# Designing a minibinder against a RimJ/RimL family N-acetyltransferase

The target was a protein N-acetyltransferase of the RimJ/RimL family, from the FCB group.

Target sequence: MIVKIRPLQEQDAYTSVKWRNDPEVFKYTGNTYKNEILLETELAWINRVIKNENEYRCAILADGVYVGNIYLTDITNESAEYHIFIGNKDYWGKGVAKQASLQILQYAFQKLKLKLVHLRVNRKNDSAIHLYKKIGFVEDSIDGDWILMLKKQVAQ

Starting binder sequence: MSEFERLQRELEENLTDEERVRELVRQIKKLNPDSLDVVQDIFERHGKKMPPDLQYFFMDFFGF

A model of the two together, with the target as the first chain:
């Protein structure tokens, strides 16, 4: 399976809006606490965020199929926050998230020259925590039910 | 009134002002180890009333 990332495009909204409204994809982030997301709303969001210079938001392609999103947000000269989800459930548990993560982390450390990437994860999300440890994130601190994890650039 | 209660009330009163919400969330995060649970509770109670841009902010904040 060939996994690639590319910047988000306006037409990705036609697929990603379905994921926004799927409670299984977002069971740890409170999908039931928001209104149903309409296509118009997702289109407006994508058009806004692809212009944001402090972010790098990508689509994940598995064998050319658009299956998820992966982001760096709050980009500074030294750090960024990492986010990922695989919206197409047929692609869960197949190494797609790991491959996409290695690509965006390479971009973060080698292209953007960041020293640190961080994330937040709900402690009940065992599969996500397992993934993040496998790609080199370590636990830094705990904030209630939330684990804060870091990955630092290793000097070569 | 505790500092947490004041900040929570202020956040709930300003749910349409994205810049103010971002600042209030930052202040709440500085106060103690349970601050993210407080922010999550606010999203759980008020999320359906928030403008779309603010809903997206909280979805990003918690990993979407």
């Amino acid at each position: 399976m060939i996994v690639k990332i590319r910047p988000l495009q306006e037409q990705d909204a036609y697929t990603s809006v379905k994921w926004r409204n799927d409670p299984e994809v977002f069971k740890y982030t409170g999908n039931t606490y928001k209104n149903e997301i309409l296509l118009e709303t997702e289109l407006a969001w994508i058009n806004r965020v692809i212009k944001n210079e402090n972010e790098y938001r990508c689509a994940i392609l598995a064998d050319g199929v658009y299956v998820g999103n992966i982001y760096l947000t709050d980009i500074t000269n030294e750090s960024a926050e990492y986010h990922i989800f695989i919206g197409n459930k047929d692609y869960w548990g197949k190494g797609v998230a790991k491959q996409a993560s290695l690509q965006i982390l390479q971009y973060a450390f080698q292209k953007l020259k960041l020293k640190l990437v961080h994330l937040r994860v709900n402690r009940k999300n065992d599969s996500a925590i397992h993934l993040y440890k496998k790609i080199g994130f370590v636990e830094d601190s705990i904030d209630g039910d939330w684990i804060l994890m870091l990955k630092k650039q290793v000097a070569q | 009134m505790s500092e947490f209660e004041r900040l929570q009330r202020e956040l709930e009163e300003n749910l349409t002002d994205e810049e103010r919400v971002r600042e209030l969330v930052r202040q709440i995060k500085k106060l103690n180890p349970d601050s993210l649970d407080v922010v999550q509770d606010i999203f759980e109670r008020h999320g359906k009333k928030m403008p779309p841009d603010l809903q997206y902010f909280f979805m990003d904040f918690f990993g979407f």

All structures and binding outcomes here were predicted computationally, and none was measured in an experiment.

## 1. P33→I

Binder loop residue P33 made a backbone-to-backbone hydrogen bond with target G144. Predicted affinity after P33→I stood below that of the starting design, which was kept. The variant could not be placed reliably on the target. Proline restricts the backbone, so it may have held the loop in a shape suited to that bond.

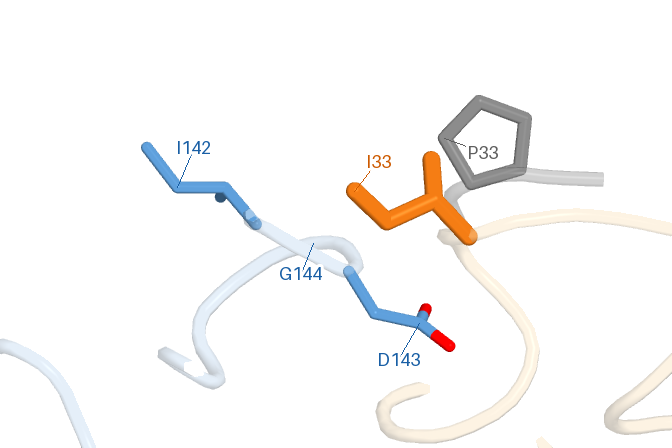
P33→I laid onto the earlier pose, with the old side chain gray, the new one orange, and target I142, D143 and G144 blue. In every panel, a dashed line is a polar contact in that particular model; some don't hold up in repeat predictions, and the text doesn't count them.

## 2. F62→I and F64→W

Near the binder's C-terminus, F62 rested against target T29 and W146, and F64 against target F26 and F85. On this prediction, the two changes would make binding weaker, and neither was kept. No dependable pose emerged. Branched isoleucine or bulky tryptophan may have fitted poorly, but their effects could not be separated.

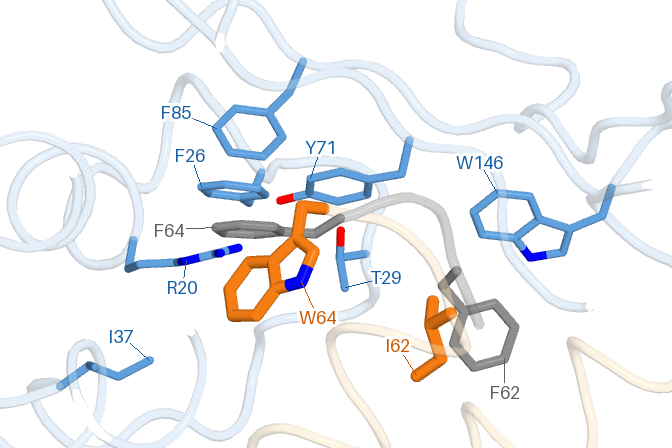
F62→I and F64→W, with target residues including F26, T29, F85 and W146.

## 3. S35→K

Binder loop residue S35 hydrogen-bonded to target D143 through both backbone and side chain. All told, the S35→K variant was predicted to bind more weakly, so serine stayed. The variant's placement was uncertain. Although lysine complements aspartate in charge, it was probably too long to reproduce serine's close-range bond.

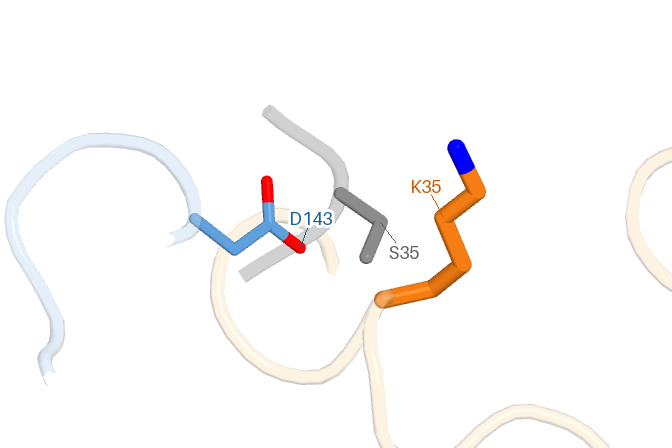
S35→K beside target D143.

## 4. E44→F

E44, in binder helix 3, lay against target Y33 and hydrogen-bonded to it. When E44→F was modeled, the complex was destabilized, and the change was dropped. There was no trustworthy pose to inspect. Phenylalanine could in principle stack on tyrosine, but its side chain cannot supply the hydrogen bond, which may have mattered more.

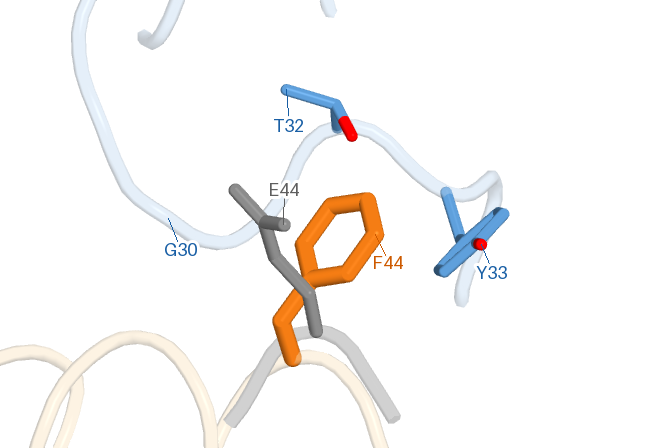
E44→F with target G30, T32 and Y33.

## 5. Y56→Q

Y56, in binder helix 4, contacted target R20, I37, T41 and W45 and hydrogen-bonded to target E42. The prediction flagged affinity as down for Y56→Q, leaving the starting design in place. The binding mode was unresolved. Polar, flexible glutamine was probably a poor partner for the nonpolar surfaces of target I37 and W45.

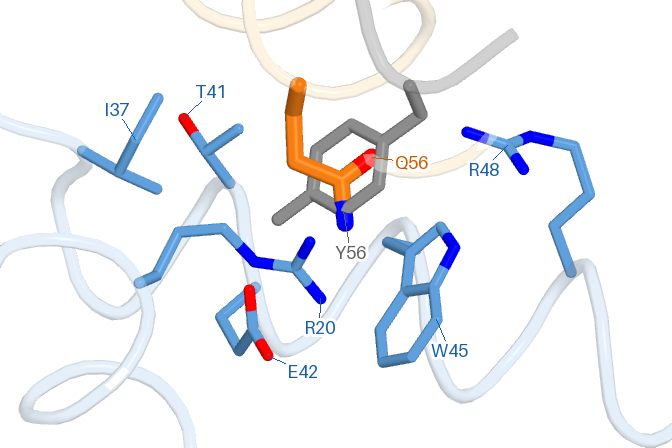
Y56→Q among target R20, I37, T41, E42, W45 and R48.

## 6. Y56→V

The same binder tyrosine, with its four packing partners and its bond to target E42, was changed to valine. In the Y56→V variant, predicted recognition of the target was far better, and it became the best design so far.

V56 kept target R20, I37 and W45 but gave up T41 and E42. Elsewhere, binder K29 gained a salt bridge with target D74, binder R22 met target R48 despite their like charges, and binder D34 and L36 lost backbone bonds to target D143. A compact, nonpolar side chain may have let the helix settle better than tyrosine did, while offering a hydrophobic surface that glutamine lacked.

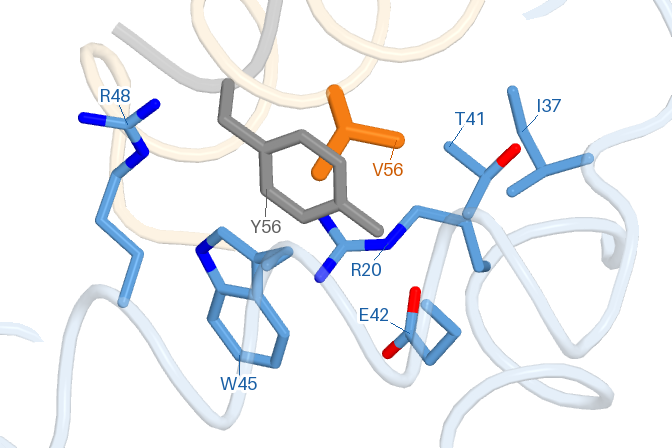
Y56→V among target R20, I37, T41, E42, W45 and R48.

## 7. F64→I

Binder F64 now lay against target V25, F26, T29 and F85, with a backbone hydrogen bond to target R20. Computed affinity after F64→I stood about level with that of the best design so far, which was retained. I64 kept only target T29. The contacts did not explain why this cost so little, though a mobile chain end may contribute less than its contacts suggest.

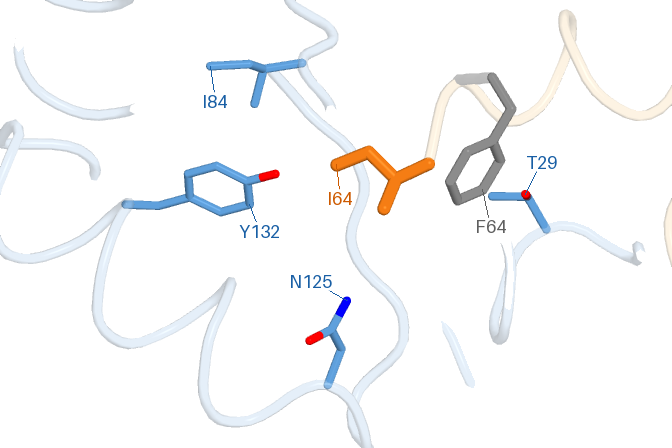
F64→I with target T29, I84, N125 and Y132, the old binder laid onto the new pose.

## 8. Q40→R and F61→V

Binder Q40, in helix 3, hydrogen-bonded to the target's Y28 backbone and to W146, against which it also packed. Binder F61 only grazed target H83. The pair was predicted to make binding weaker and was discarded.

R40 bonded to target T32 instead, while V61 still grazed H83. Losing glutamine's bridge between two parts of the target was a plausible cause, although valine, which favors helices less, could also have contributed.

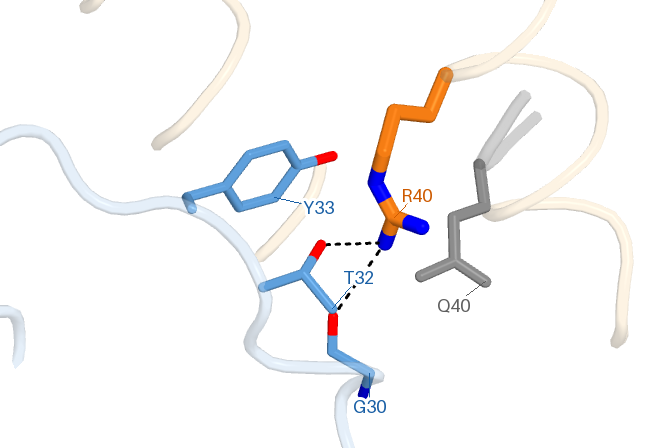
Q40→R with target G30, T32 and Y33, the old binder laid onto the new pose.

## 9. F62→Y

The ring of binder F62, in helix 4, sat against target T29 and W146. Overall, the F62→Y variant was expected to bind more weakly, so phenylalanine stayed.

Y62 kept both partners and added packing and a hydrogen bond with target R120. However, the binder shifted, and its K29 lost salt bridges to target D74 and E81. Accommodating the hydroxyl may have cost more than the new contacts returned, even with binder K30 taking over at D74.

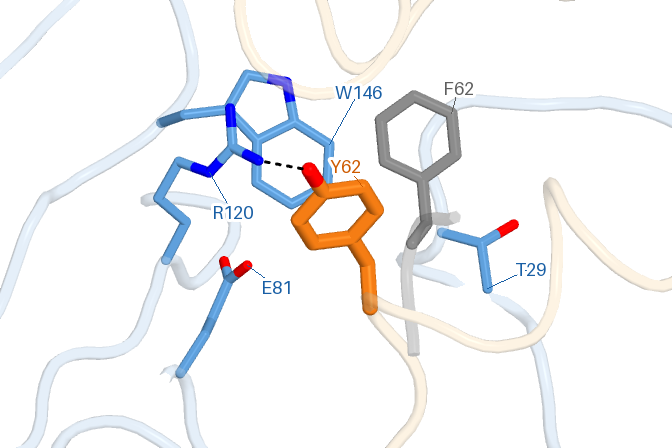
F62→Y with target T29, E81, R120 and W146.

## 10. L36→F and M59→E

Binder L36 contacted target R120 and W146, and binder M59 contacted target R20, F26 and K34. With L36→F and M59→E modeled together, the complex was greatly destabilized, and both were dropped.

In a shifted pose, F36 lay against target N31 and Y33 instead. E59 kept F26 and formed a salt bridge with K34, but binder K29 lost its salt bridges. Either the ring's departure from W146 or a charge placed beside nonpolar F26 could have been responsible.

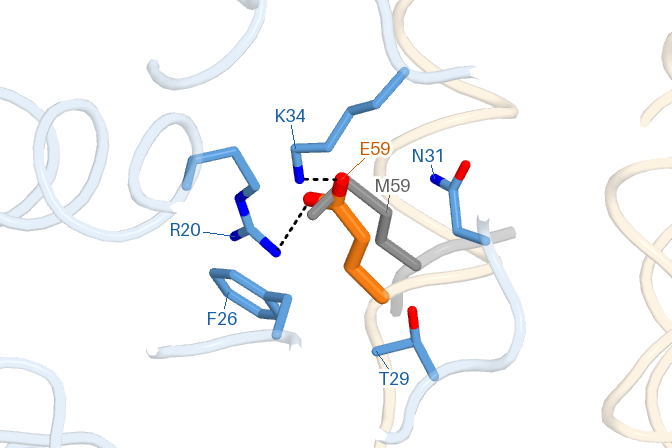
M59→E with target R20, F26, T29, N31 and K34.

## 11. F62→L

Leucine replaced binder F62, the ring that lay against target T29 and W146. Predicted affinity came out essentially flat, and the change was not adopted. L62 only brushed those residues, while binder D60 gained a hydrogen bond to target W45 and binder K48 gained packing with target N35. A smaller nonpolar side chain seemed adequate here, perhaps helped by those gains.

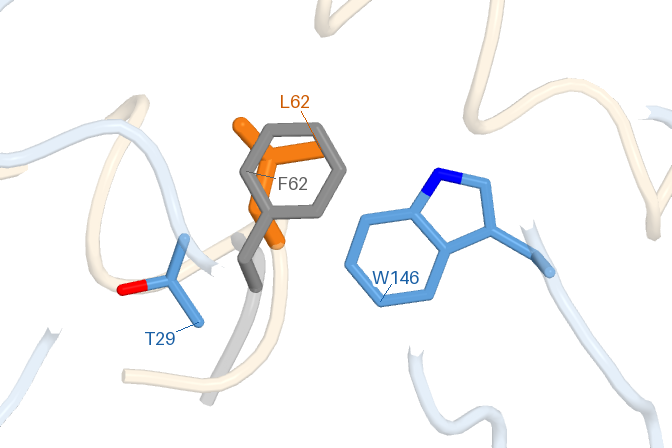
F62→L with target T29 and W146.

## 12. D37→W and F43→I

In binder helix 3, D37 hydrogen-bonded to target W146 and the backbone of D145, despite that residue's like charge. Binder F43 leaned on target Y33. With D37→W and F43→I, modeled recognition of the target was poorer, and neither was kept.

W37 lost both bonds and scarcely reached target D143, whereas I43 kept Y33 and added target N31. The lost bonds may have outweighed any relief of charge repulsion, though neither change was tested alone.

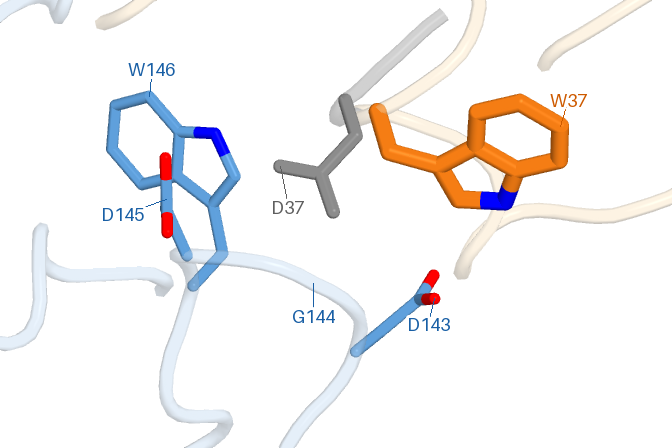
D37→W with target D143, G144, D145 and W146.

## 13. E19→D

E19, in binder helix 2, formed a salt bridge with target R48. Predicted affinity after E19→D stood roughly level with that of the best design so far, so glutamate remained. The shorter aspartate made no lasting contact with the target. The bridge was probably worth little, as is common when water competes for the charges.

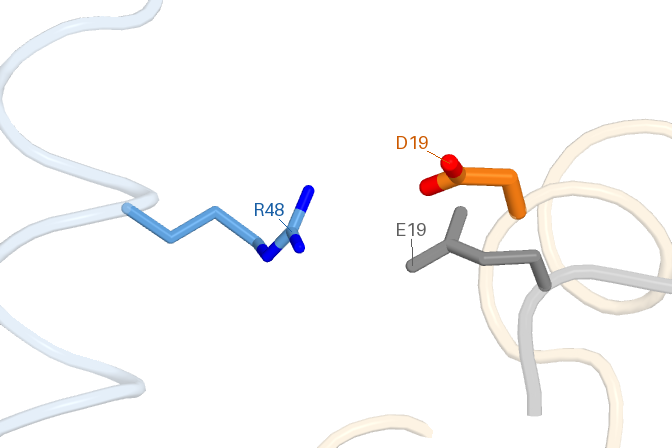
E19→D with target R48.

## 14. K48→L and D60→Y

Binder K48 lay along target Y33 and K34, and its backbone hydrogen-bonded to target Y33 and N35. Binder D60 touched target W45 and formed a salt bridge with target R57. By this prediction, K48→L with D60→Y would weaken binding, and the pair was set aside.

The binder adopted a different pose, with L48 making no stable contact and Y60 meeting target K27, T29 and W146. Removing two attachment points at once may have undone the earlier arrangement.

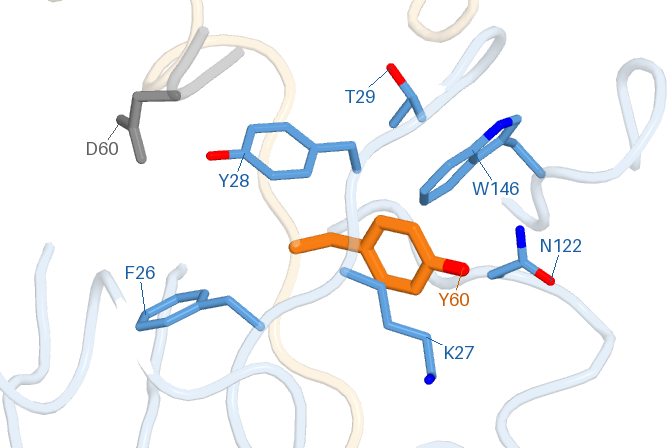
D60→Y with target residues including K27, T29 and W146, the old binder laid onto the new pose.

## 15. G47→F

G47, in binder helix 3, made only glancing contact with target Y33. On balance, the G47→F variant was computed to bind more weakly, and glycine stayed.

F47 packed against target Y33 and N35, but binder K48 lost its packing on Y33 and its backbone bond to N35, and binder F62 lost target T29. The ring appeared to compete with its neighbor for the same target loop.

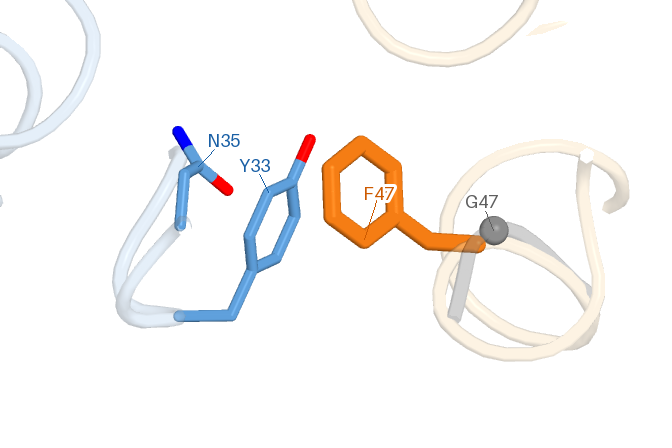
G47→F with target Y33 and N35.

## 16. K48→A and G63→K

Binder K48 held the target's Y33–N35 stretch, while binder G63, in the terminal loop, lightly touched target Y71, H83 and F85. When K48→A and G63→K were modeled, the complex was strongly destabilized, and neither was carried forward.

A48 only skimmed N35. K63 packed among target F26, Y71 and F85 and hydrogen-bonded to Y71, but brought its positive charge near target R20. That repulsion, the loss of glycine's flexibility or the loosened hold at position 48 could each have contributed.

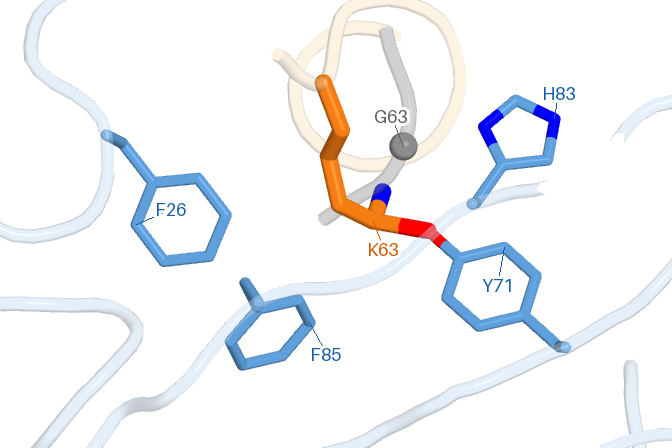
G63→K with target F26, Y71, H83 and F85.

## 17. D60→Y

Binder D60, which lay against target W45 and paired with target R57, was now changed alone. The prediction marked affinity as sharply down for D60→Y, so aspartate was retained. No reliable pose was found. Tyrosine is neutral and much larger, so the result suggested that this site needed a small acidic partner for R57.

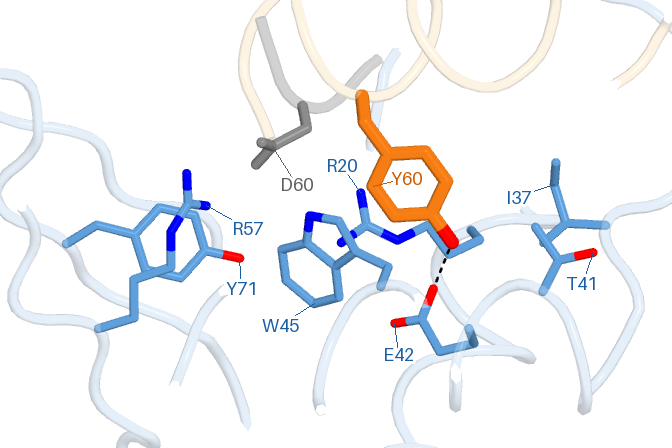
D60→Y with target residues including R20, W45, R57 and Y71.

## 18. L36→Y and D53→Q

Binder L36, in helix 3, rested on target R120 and W146, and binder D53, in helix 4, just reached target T41 and A44. In the variant with L36→Y and D53→Q, predicted recognition of the target was better. Both changes joined Y56→V in the best design so far.

Y36 kept leucine's partners and added a hydrogen bond to target E81, while Q53 remained marginal. Binder Q55 gained packing and a hydrogen bond with target Y33, and binder K48 lost contacts with target K34 and N35. A ring whose hydroxyl could reach E81 offered a plausible explanation, but its effect was not separated from that of D53→Q.

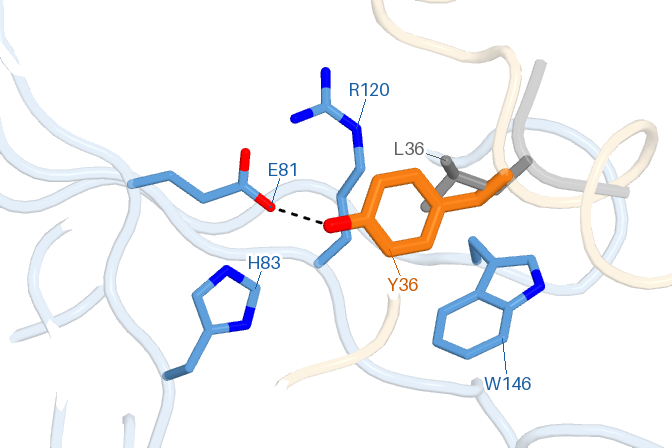
L36→Y with target E81, H83, R120 and W146.

## 19. G63→L

Binder G63 sat at the edge of contact with target Y71, H83 and F85. Predicted affinity after G63→L stood far below that of the best design so far, and glycine was kept.

L63 packed against all three and target F26, and its backbone bonded to H83. Meanwhile, binder Q55 lost target Y33, and binder F64 lost its backbone bond to target R20. These contacts did not fully explain so large a drop. Glycine may have allowed a backbone turn or close approach that larger residues could not.

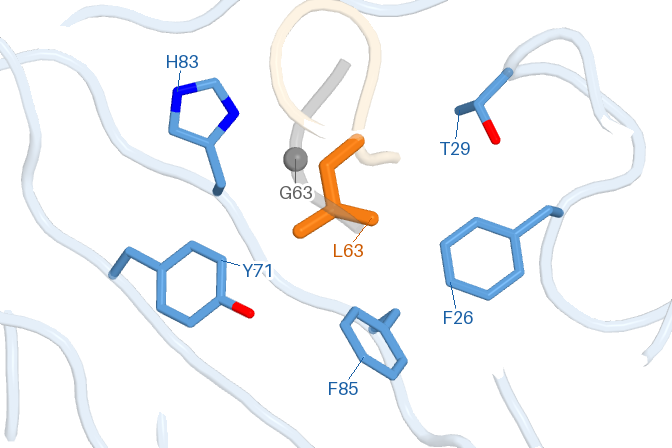
G63→L with target F26, T29, Y71, H83 and F85.

## The resulting design

The best design overall carried L36→Y, D53→Q and Y56→V. It was predicted to bind far better than the starting design, with a confidently modeled interface.

Final binder sequence: MSEFERLQRELEENLTDEERVRELVRQIKKLNPDSYDVVQDIFERHGKKMPPQLQVFFMDFFGF

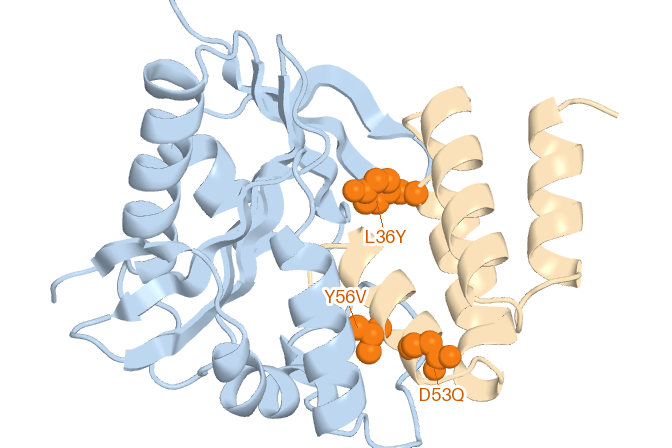
The whole final complex, with the target pale blue, the binder pale orange and the side chains that differ from the start as orange spheres.

## What the predictions favored

On binder helix 4, the predictions favored compact, nonpolar valine at 56 against target R20, I37 and W45, and aspartate at 60 opposite target R57. Binder position 62 accepted phenylalanine or leucine beside target T29 and W146, and position 63 did best as glycine. Single changes supported each of these preferences.

Paired changes gave less certain support for binder tyrosine at 36, reaching target E81, R120 and W146, and for aspartate at 37 and glutamine at 40, bonding to target W146 and nearby backbone. The same held for binder methionine at 59 against target F26. Binder K29, paired with target D74 and E81, was never varied, while positions 19 and 64 tolerated aspartate and isoleucine, respectively.

The predictions argued against large side chains at binder glycines 47 and 63, glutamine at 56, and tyrosine at 60 or 62. They also preferred the original P33, S35 and E44 to the replacements tried. Added local contacts often came with weaker predicted binding when established contacts elsewhere were displaced.